The starting design was a nanobody aimed at a phage gp6-like head-tail connector protein from Ligilactobacillus agilis, lying mostly against the target's helices.

Target sequence: MVTVEDLKNSLRIDNVEDDKLIQTFINSAESYIKSAVGKQADSLENDDRYKVAVIFLAGMYYQKRAETEVKIPYQIRSIIGQLQAEYQ

Starting nanobody, numbered sequentially along the chain: QVQLQESGGGLVQPGGSLRLSCAASGSSVAYAAIGWYRQAPGKQREPVAISASDEITAYAEPVKGRFTISRDNAQNKVYLQMNSLKPEDTAVYYCWLFDFRESSESWGQGTQVTVSS

Predicted starting complex, target first:
Amino acid sequence: MVTVEDLKNSLRIDNVEDDKLIQTFINSAESYIKSAVGKQADSLENDDRYKVAVIFLAGMYYQKRAETEVKIPYQIRSIIGQLQAEYQ
Amino acid sequence: QVQLQESGGGLVQPGGSLRLSCAASGSSVAYAAIGWYRQAPGKQREPVAISASDEITAYAEPVKGRFTISRDNAQNKVYLQMNSLKPEDTAVYYCWLFDFRESSESWGQGTQVTVSS
């Protein structure tokens, strides 16, 4: 399970002001990746690649929260593709 | 502006070890996601190790337990320690960095690793 502290450590955030917002972005990132993976998404919780992808996507949501569109880098799309292939 | 320069590739026998280094400039590895990708002849570039933080790191299944990614914030370098090398590990290895503040990614030029008798 990816936590607010995990994201704050990756982004070097030292305060608690955005904790609820960060949790919302984590939830959104998890929903996106689980939807892309499909039926076996519950098995993802212990996969390190899933955790990295969630942190990356939630971090991008946080940094670009004022923008209307967030482009997912190829490297993260590649990880999601591997998960889709393995957890179908 | 961000530049990544790999080193440490070469020819090694099966079962041997290599340590790849990646020197970064124009961005701090301390505030970045870092990774290593590889591309074997005739194949697509694939992730080998990606680290969002020291605690959140993922490895490709074929390299788990054999490869270790790390970073040295003081020297602004990224490393890949490769142990128990197999012929299947033969590829060009690329350093990768994503700067969260700039929302930008950067790639190195690649370093050749060849595992052969």

CDR1 met the target's loop residue R12, CDR2 covered its V52 and I55, and CDR3 rested on its F56 and M60, with framework residues helping around its Q75. All structures and binding outcomes here were computed, not measured. Each round modified the best design so far, called the reference, and was compared with it.

The first round made A58->I in CDR2, where alanine sat against the target's D48, R49 and V52. The variant ranked far lower and was dropped. It had no reliable pose; perhaps a side chain branching so near the backbone fitted poorly.

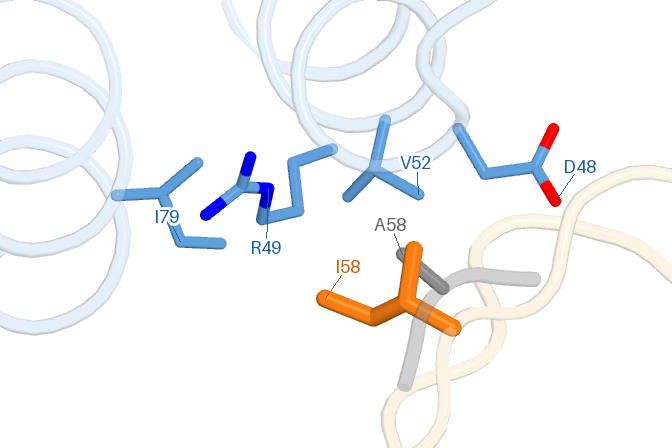
A58->I near the target's D48, R49, V52 and I79, with the old side chain gray, the new one orange and target residues blue. Dashes in these pictures mark polar contacts in a single prediction; the discussion ignores those that don't recur across predictions.

Round two paired A58->M with A52->V, where alanine touched the target's I55 and hydrogen-bonded through its backbone to S10. The pair was expected to enhance affinity and became the reference. Valine added the target's V52 to its contacts, and flexible methionine reached I79. Both plausibly filled hydrophobic space, though neither was tested alone.

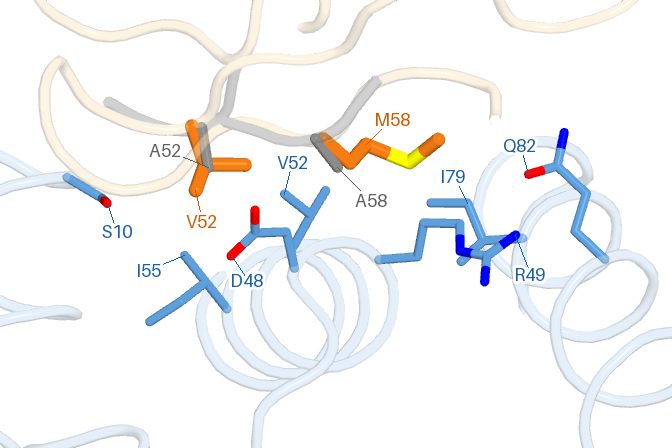
A58->M and A52->V with the target's S10, D48, R49, V52, I55 and I79.

Round three combined Y31->R and T57->A. The tyrosine had leaned on the target's R12, while the threonine only grazed D48 and V52. This design ranked higher, and both substitutions were kept. Arginine lay against the target's L11 as well as R12, and the binder's D54 gained a salt bridge to R12. A57 stayed peripheral, suggesting that the benefit arose around the target's loop.

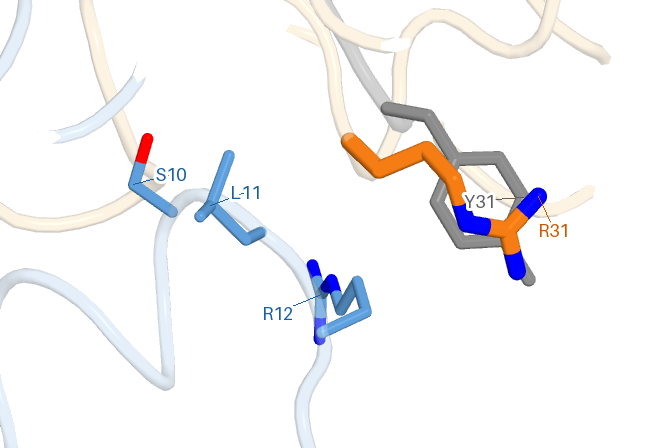
Y31->R beside the target's S10, L11 and R12.

Next came F100->Y in CDR3, whose ring nestled among the target's L11, F56, G59, M60 and Q63. Predicted affinity was essentially unchanged, so the reference stood. Tyrosine kept the same partners, its hydroxyl apparently tolerated.

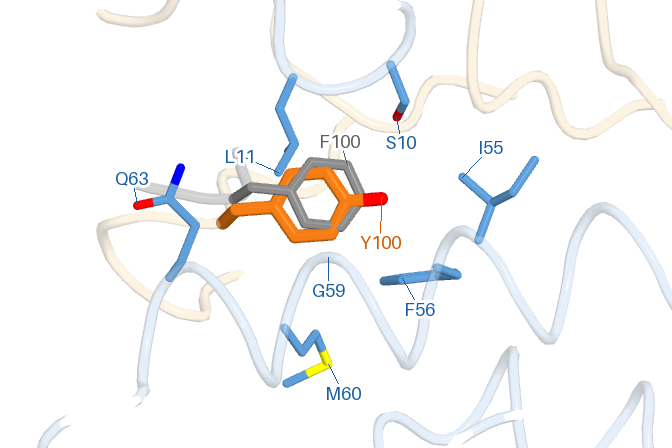
F100->Y among the target's L11, F56, G59, M60 and Q63.

Round five made F98->V and E105->K, replacing a ring against the target's F56 and M60 and a glutamate hydrogen-bonded to its Q75. Together they were expected to reduce affinity and were discarded. Valine touched only F56, and lysine found no lasting partner. Either could have been responsible.

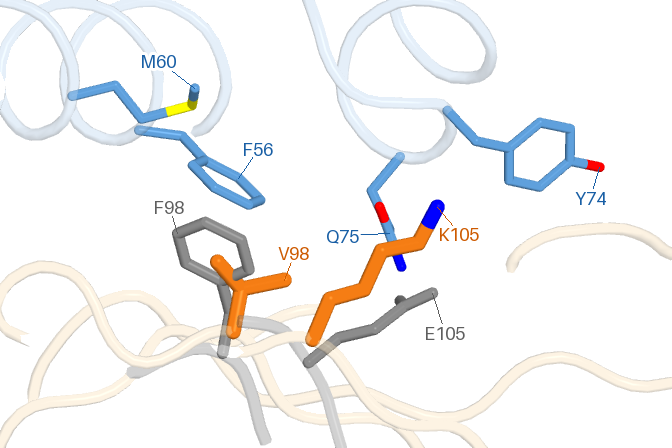
F98->V and E105->K with the target's F56, M60, Y74 and Q75.

In round six, A32->K and S53->A changed residues that respectively brushed and rested on the target's S10. The result ranked below the reference. A53 lost its contact, K32 sat near the target's R12, and the binder's A30 and D54 lost their bonds to that arginine. Repulsion between positive charges may have unsettled the loop contacts.

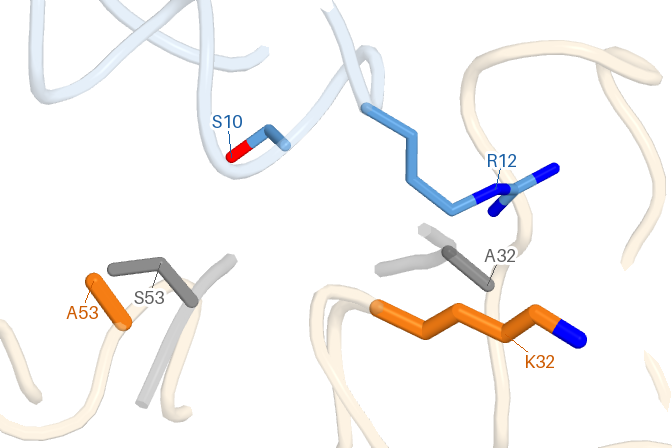
A32->K and S53->A near the target's S10 and R12.

Round seven tried A57->H, at the fringe of the target's D48 and V52, with S103->I, where serine skimmed its K64. Affinity was expected to fall, and neither was retained. Histidine remained marginal, while isoleucine settled on the target's M60 and K64 and the binder's F100 lost Q63. These shifts did not clearly explain the decline.

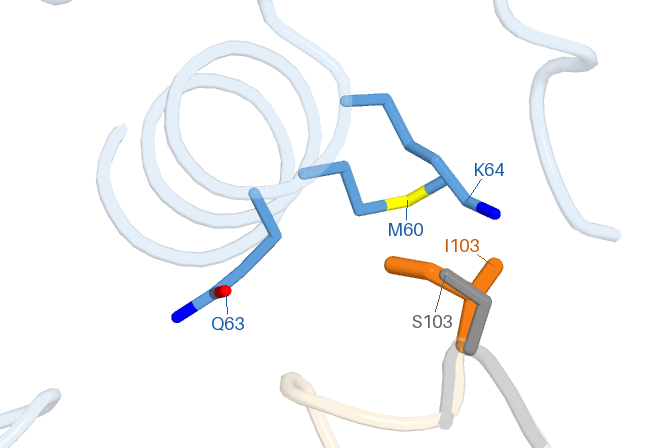
S103->I beside the target's M60, Q63 and K64.

Round eight applied R31->Y, restoring tyrosine where arginine touched the target's L11 and R12. It ranked lower, so arginine stayed. Tyrosine contacted only R12. This isolated change supported arginine's contribution to round three, perhaps because its long, flexible chain could reach L11.

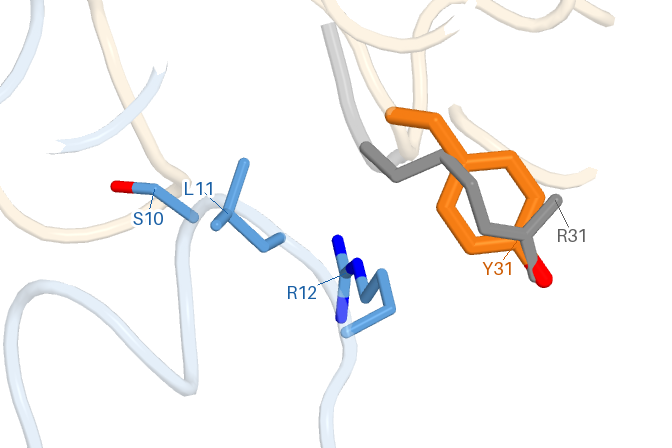
R31->Y beside the target's S10, L11 and R12.

Round nine made F100->R, at the ring spanning the target's L11, F56, G59, M60 and Q63. This was expected to reduce affinity sharply and was rejected. No dependable pose emerged, plausibly because burying a charge in this largely nonpolar patch was costly.

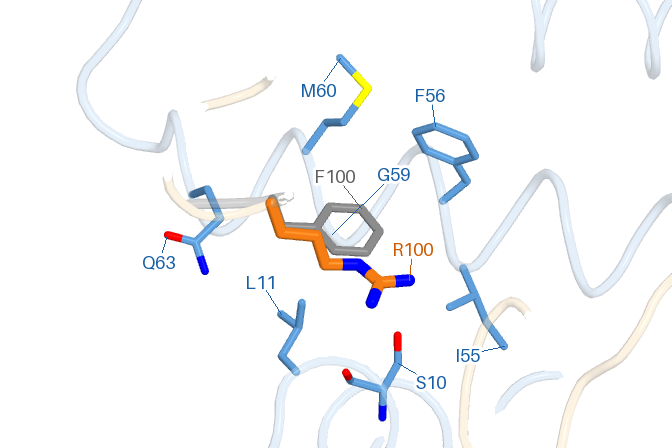
F100->R laid onto the earlier design's pose, with the target's L11, F56, G59, M60 and Q63.

In round ten, R101->Q altered a residue that only just reached the target's Q63. The ranking was about level, and the reference remained. Glutamine was equally marginal, suggesting that the charge mattered little here.

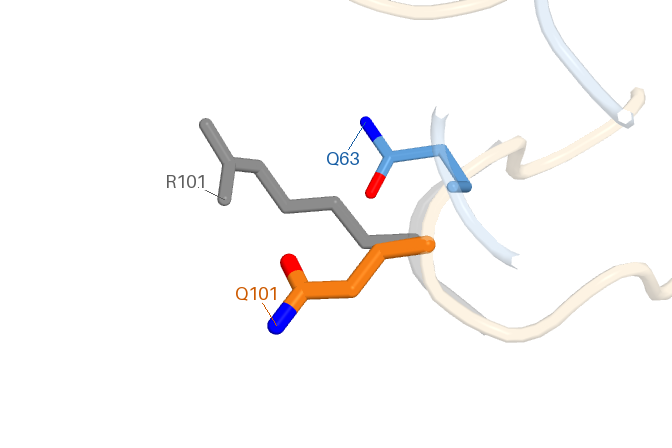
R101->Q near the target's Q63.

Round eleven made F98->N, at the ring lying on the target's F56 and M60. The substitution was expected to enhance affinity and was carried forward. Asparagine touched only F56, the binder's A33 and Y37 gained contacts with F56 and with Y74 and Q75 respectively, and E105 lost its hydrogen bond to Q75. Round five had shown much the same pattern, so contacts did not explain the opposite outcomes. Asparagine's polarity or the retained glutamate might have mattered.

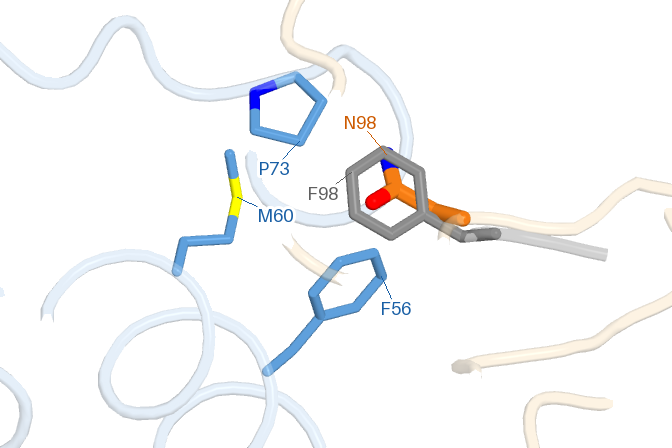
F98->N with the target's F56, M60 and P73.

Round twelve tested F100->M, again at the ring reaching from the target's L11 to Q63. It ranked lower and was set aside. Methionine held F56, G59 and M60 but lost L11 and Q63, and the binder's R101 lost hydrogen bonds to Q63 and K64. The patch seemed to prefer a broad aromatic ring.

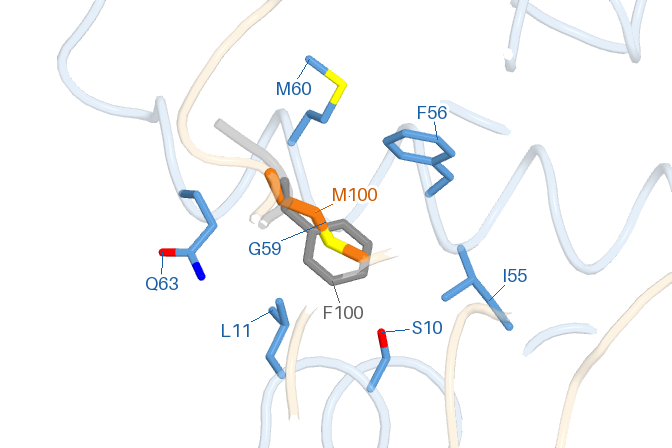
F100->M among the target's L11, F56, G59, M60 and Q63.

In round thirteen, W96->Q replaced a CDR3 tryptophan pressed against the target's F56 and Q75. Ranking higher, this design became the reference. Glutamine hydrogen-bonded to Q75, and the backbone of the binder's P47 bonded to the target's Q82, although its E61 approached the similarly charged E86. A slimmer polar residue may have let the framework settle better.

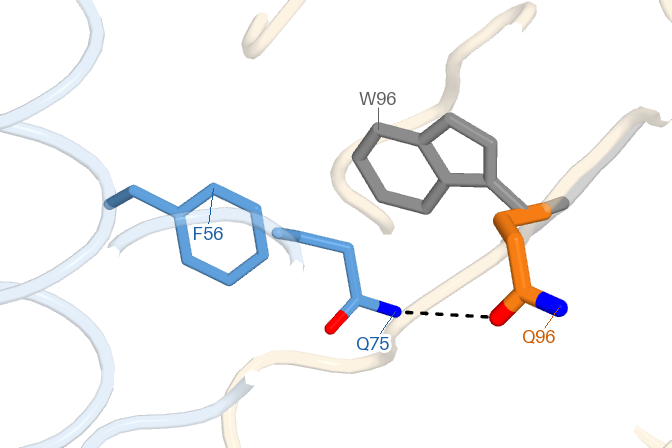
W96->Q with the target's F56 and Q75.

Round fourteen made Q96->Y, at the glutamine bonded to the target's Q75. A large reduction in affinity was expected, so glutamine stayed. Tyrosine merely grazed the target's T24, outside the usual site, and the binder's bonds to Q82 and Q63 vanished. The pose had apparently shifted, though bulk alone could not explain this, since tryptophan had fitted.

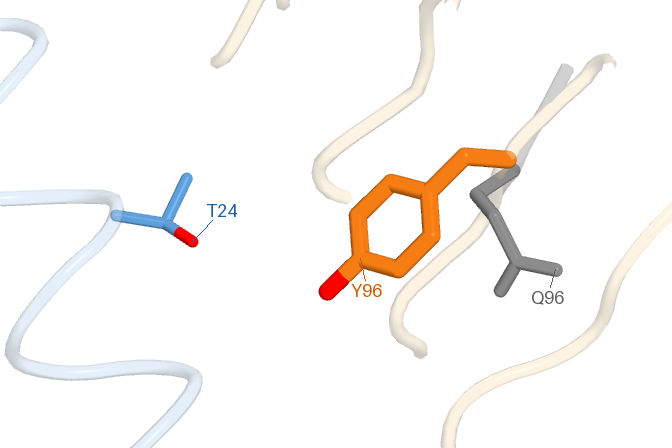
Q96->Y near the target's T24, with the old binder laid onto the new pose.

Round fifteen combined A30->S and D54->A. Both old residues engaged the target's R12, alanine through a backbone hydrogen bond and aspartate through a salt bridge. Predicted affinity barely moved, and the reference was kept. Serine only brushed the target's S10 and R12, and A54 had no stable contact. Those bonds seemed dispensable, perhaps because water competed for them.

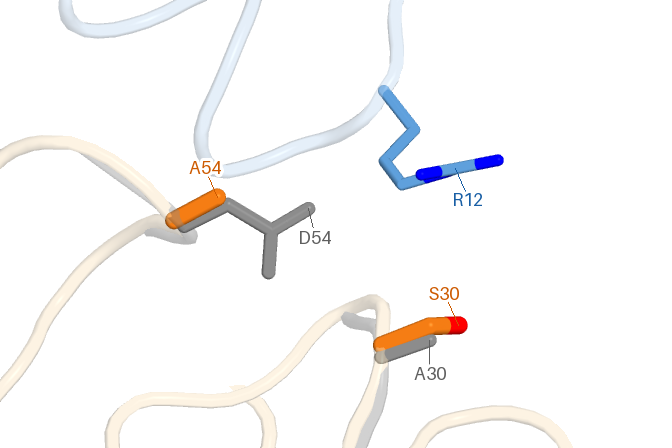
A30->S and D54->A near the target's R12.

Round sixteen made Y59->D in CDR2, where tyrosine lightly touched the target's R49. The variant ranked far lower and was dropped. Aspartate stayed just as distant and formed no salt bridge. The contacts offered no explanation, though tyrosine may have supported the nanobody's own structure.

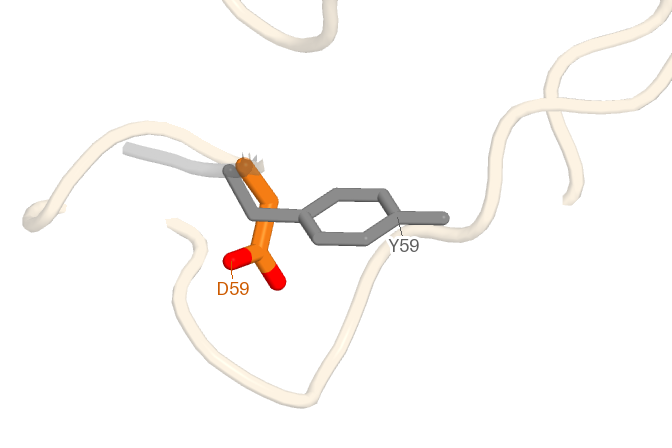
Y59->D, with no target residue close enough to be drawn.

The best design overall came from round thirteen and carried Y31->R, A52->V, T57->A, A58->M, W96->Q and F98->N. It ranked far higher than the start, with a confidently predicted interface.

Final nanobody: QVQLQESGGGLVQPGGSLRLSCAASGSSVARAAIGWYRQAPGKQREPVAISVSDEIAMYAEPVKGRFTISRDNAQNKVYLQMNSLKPEDTAVYYCQLNDFRESSESWGQGTQVTVSS

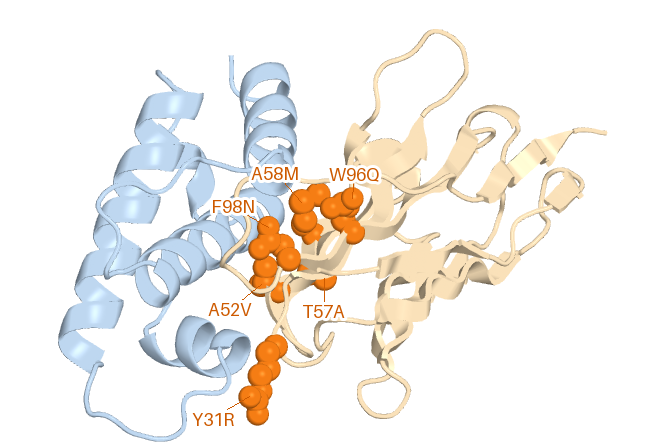
The final complex, with the target pale blue, the binder pale orange and side chains that differ from the start as orange spheres.

For this target, the predictions favored an aromatic ring at binder position 100, phenylalanine or tyrosine, over the target's L11, F56, G59 and M60. They favored hydrophobic CDR2 side chains, with valine at 52 and methionine at 58 together covering the target's V52, I55 and I79. Arginine at binder position 31 suited the target's L11 and R12, while polar amides at 96 and 98 outranked the original rings near its Q75 and F56. The binder's Y59 was worth keeping, whereas positions 30, 54 and 101 tolerated the changes tried. The predictions argued against arginine or methionine at 100, isoleucine at 58, tyrosine at 96, aspartate at 59 and, less certainly, lysine at 32 beside the target's R12.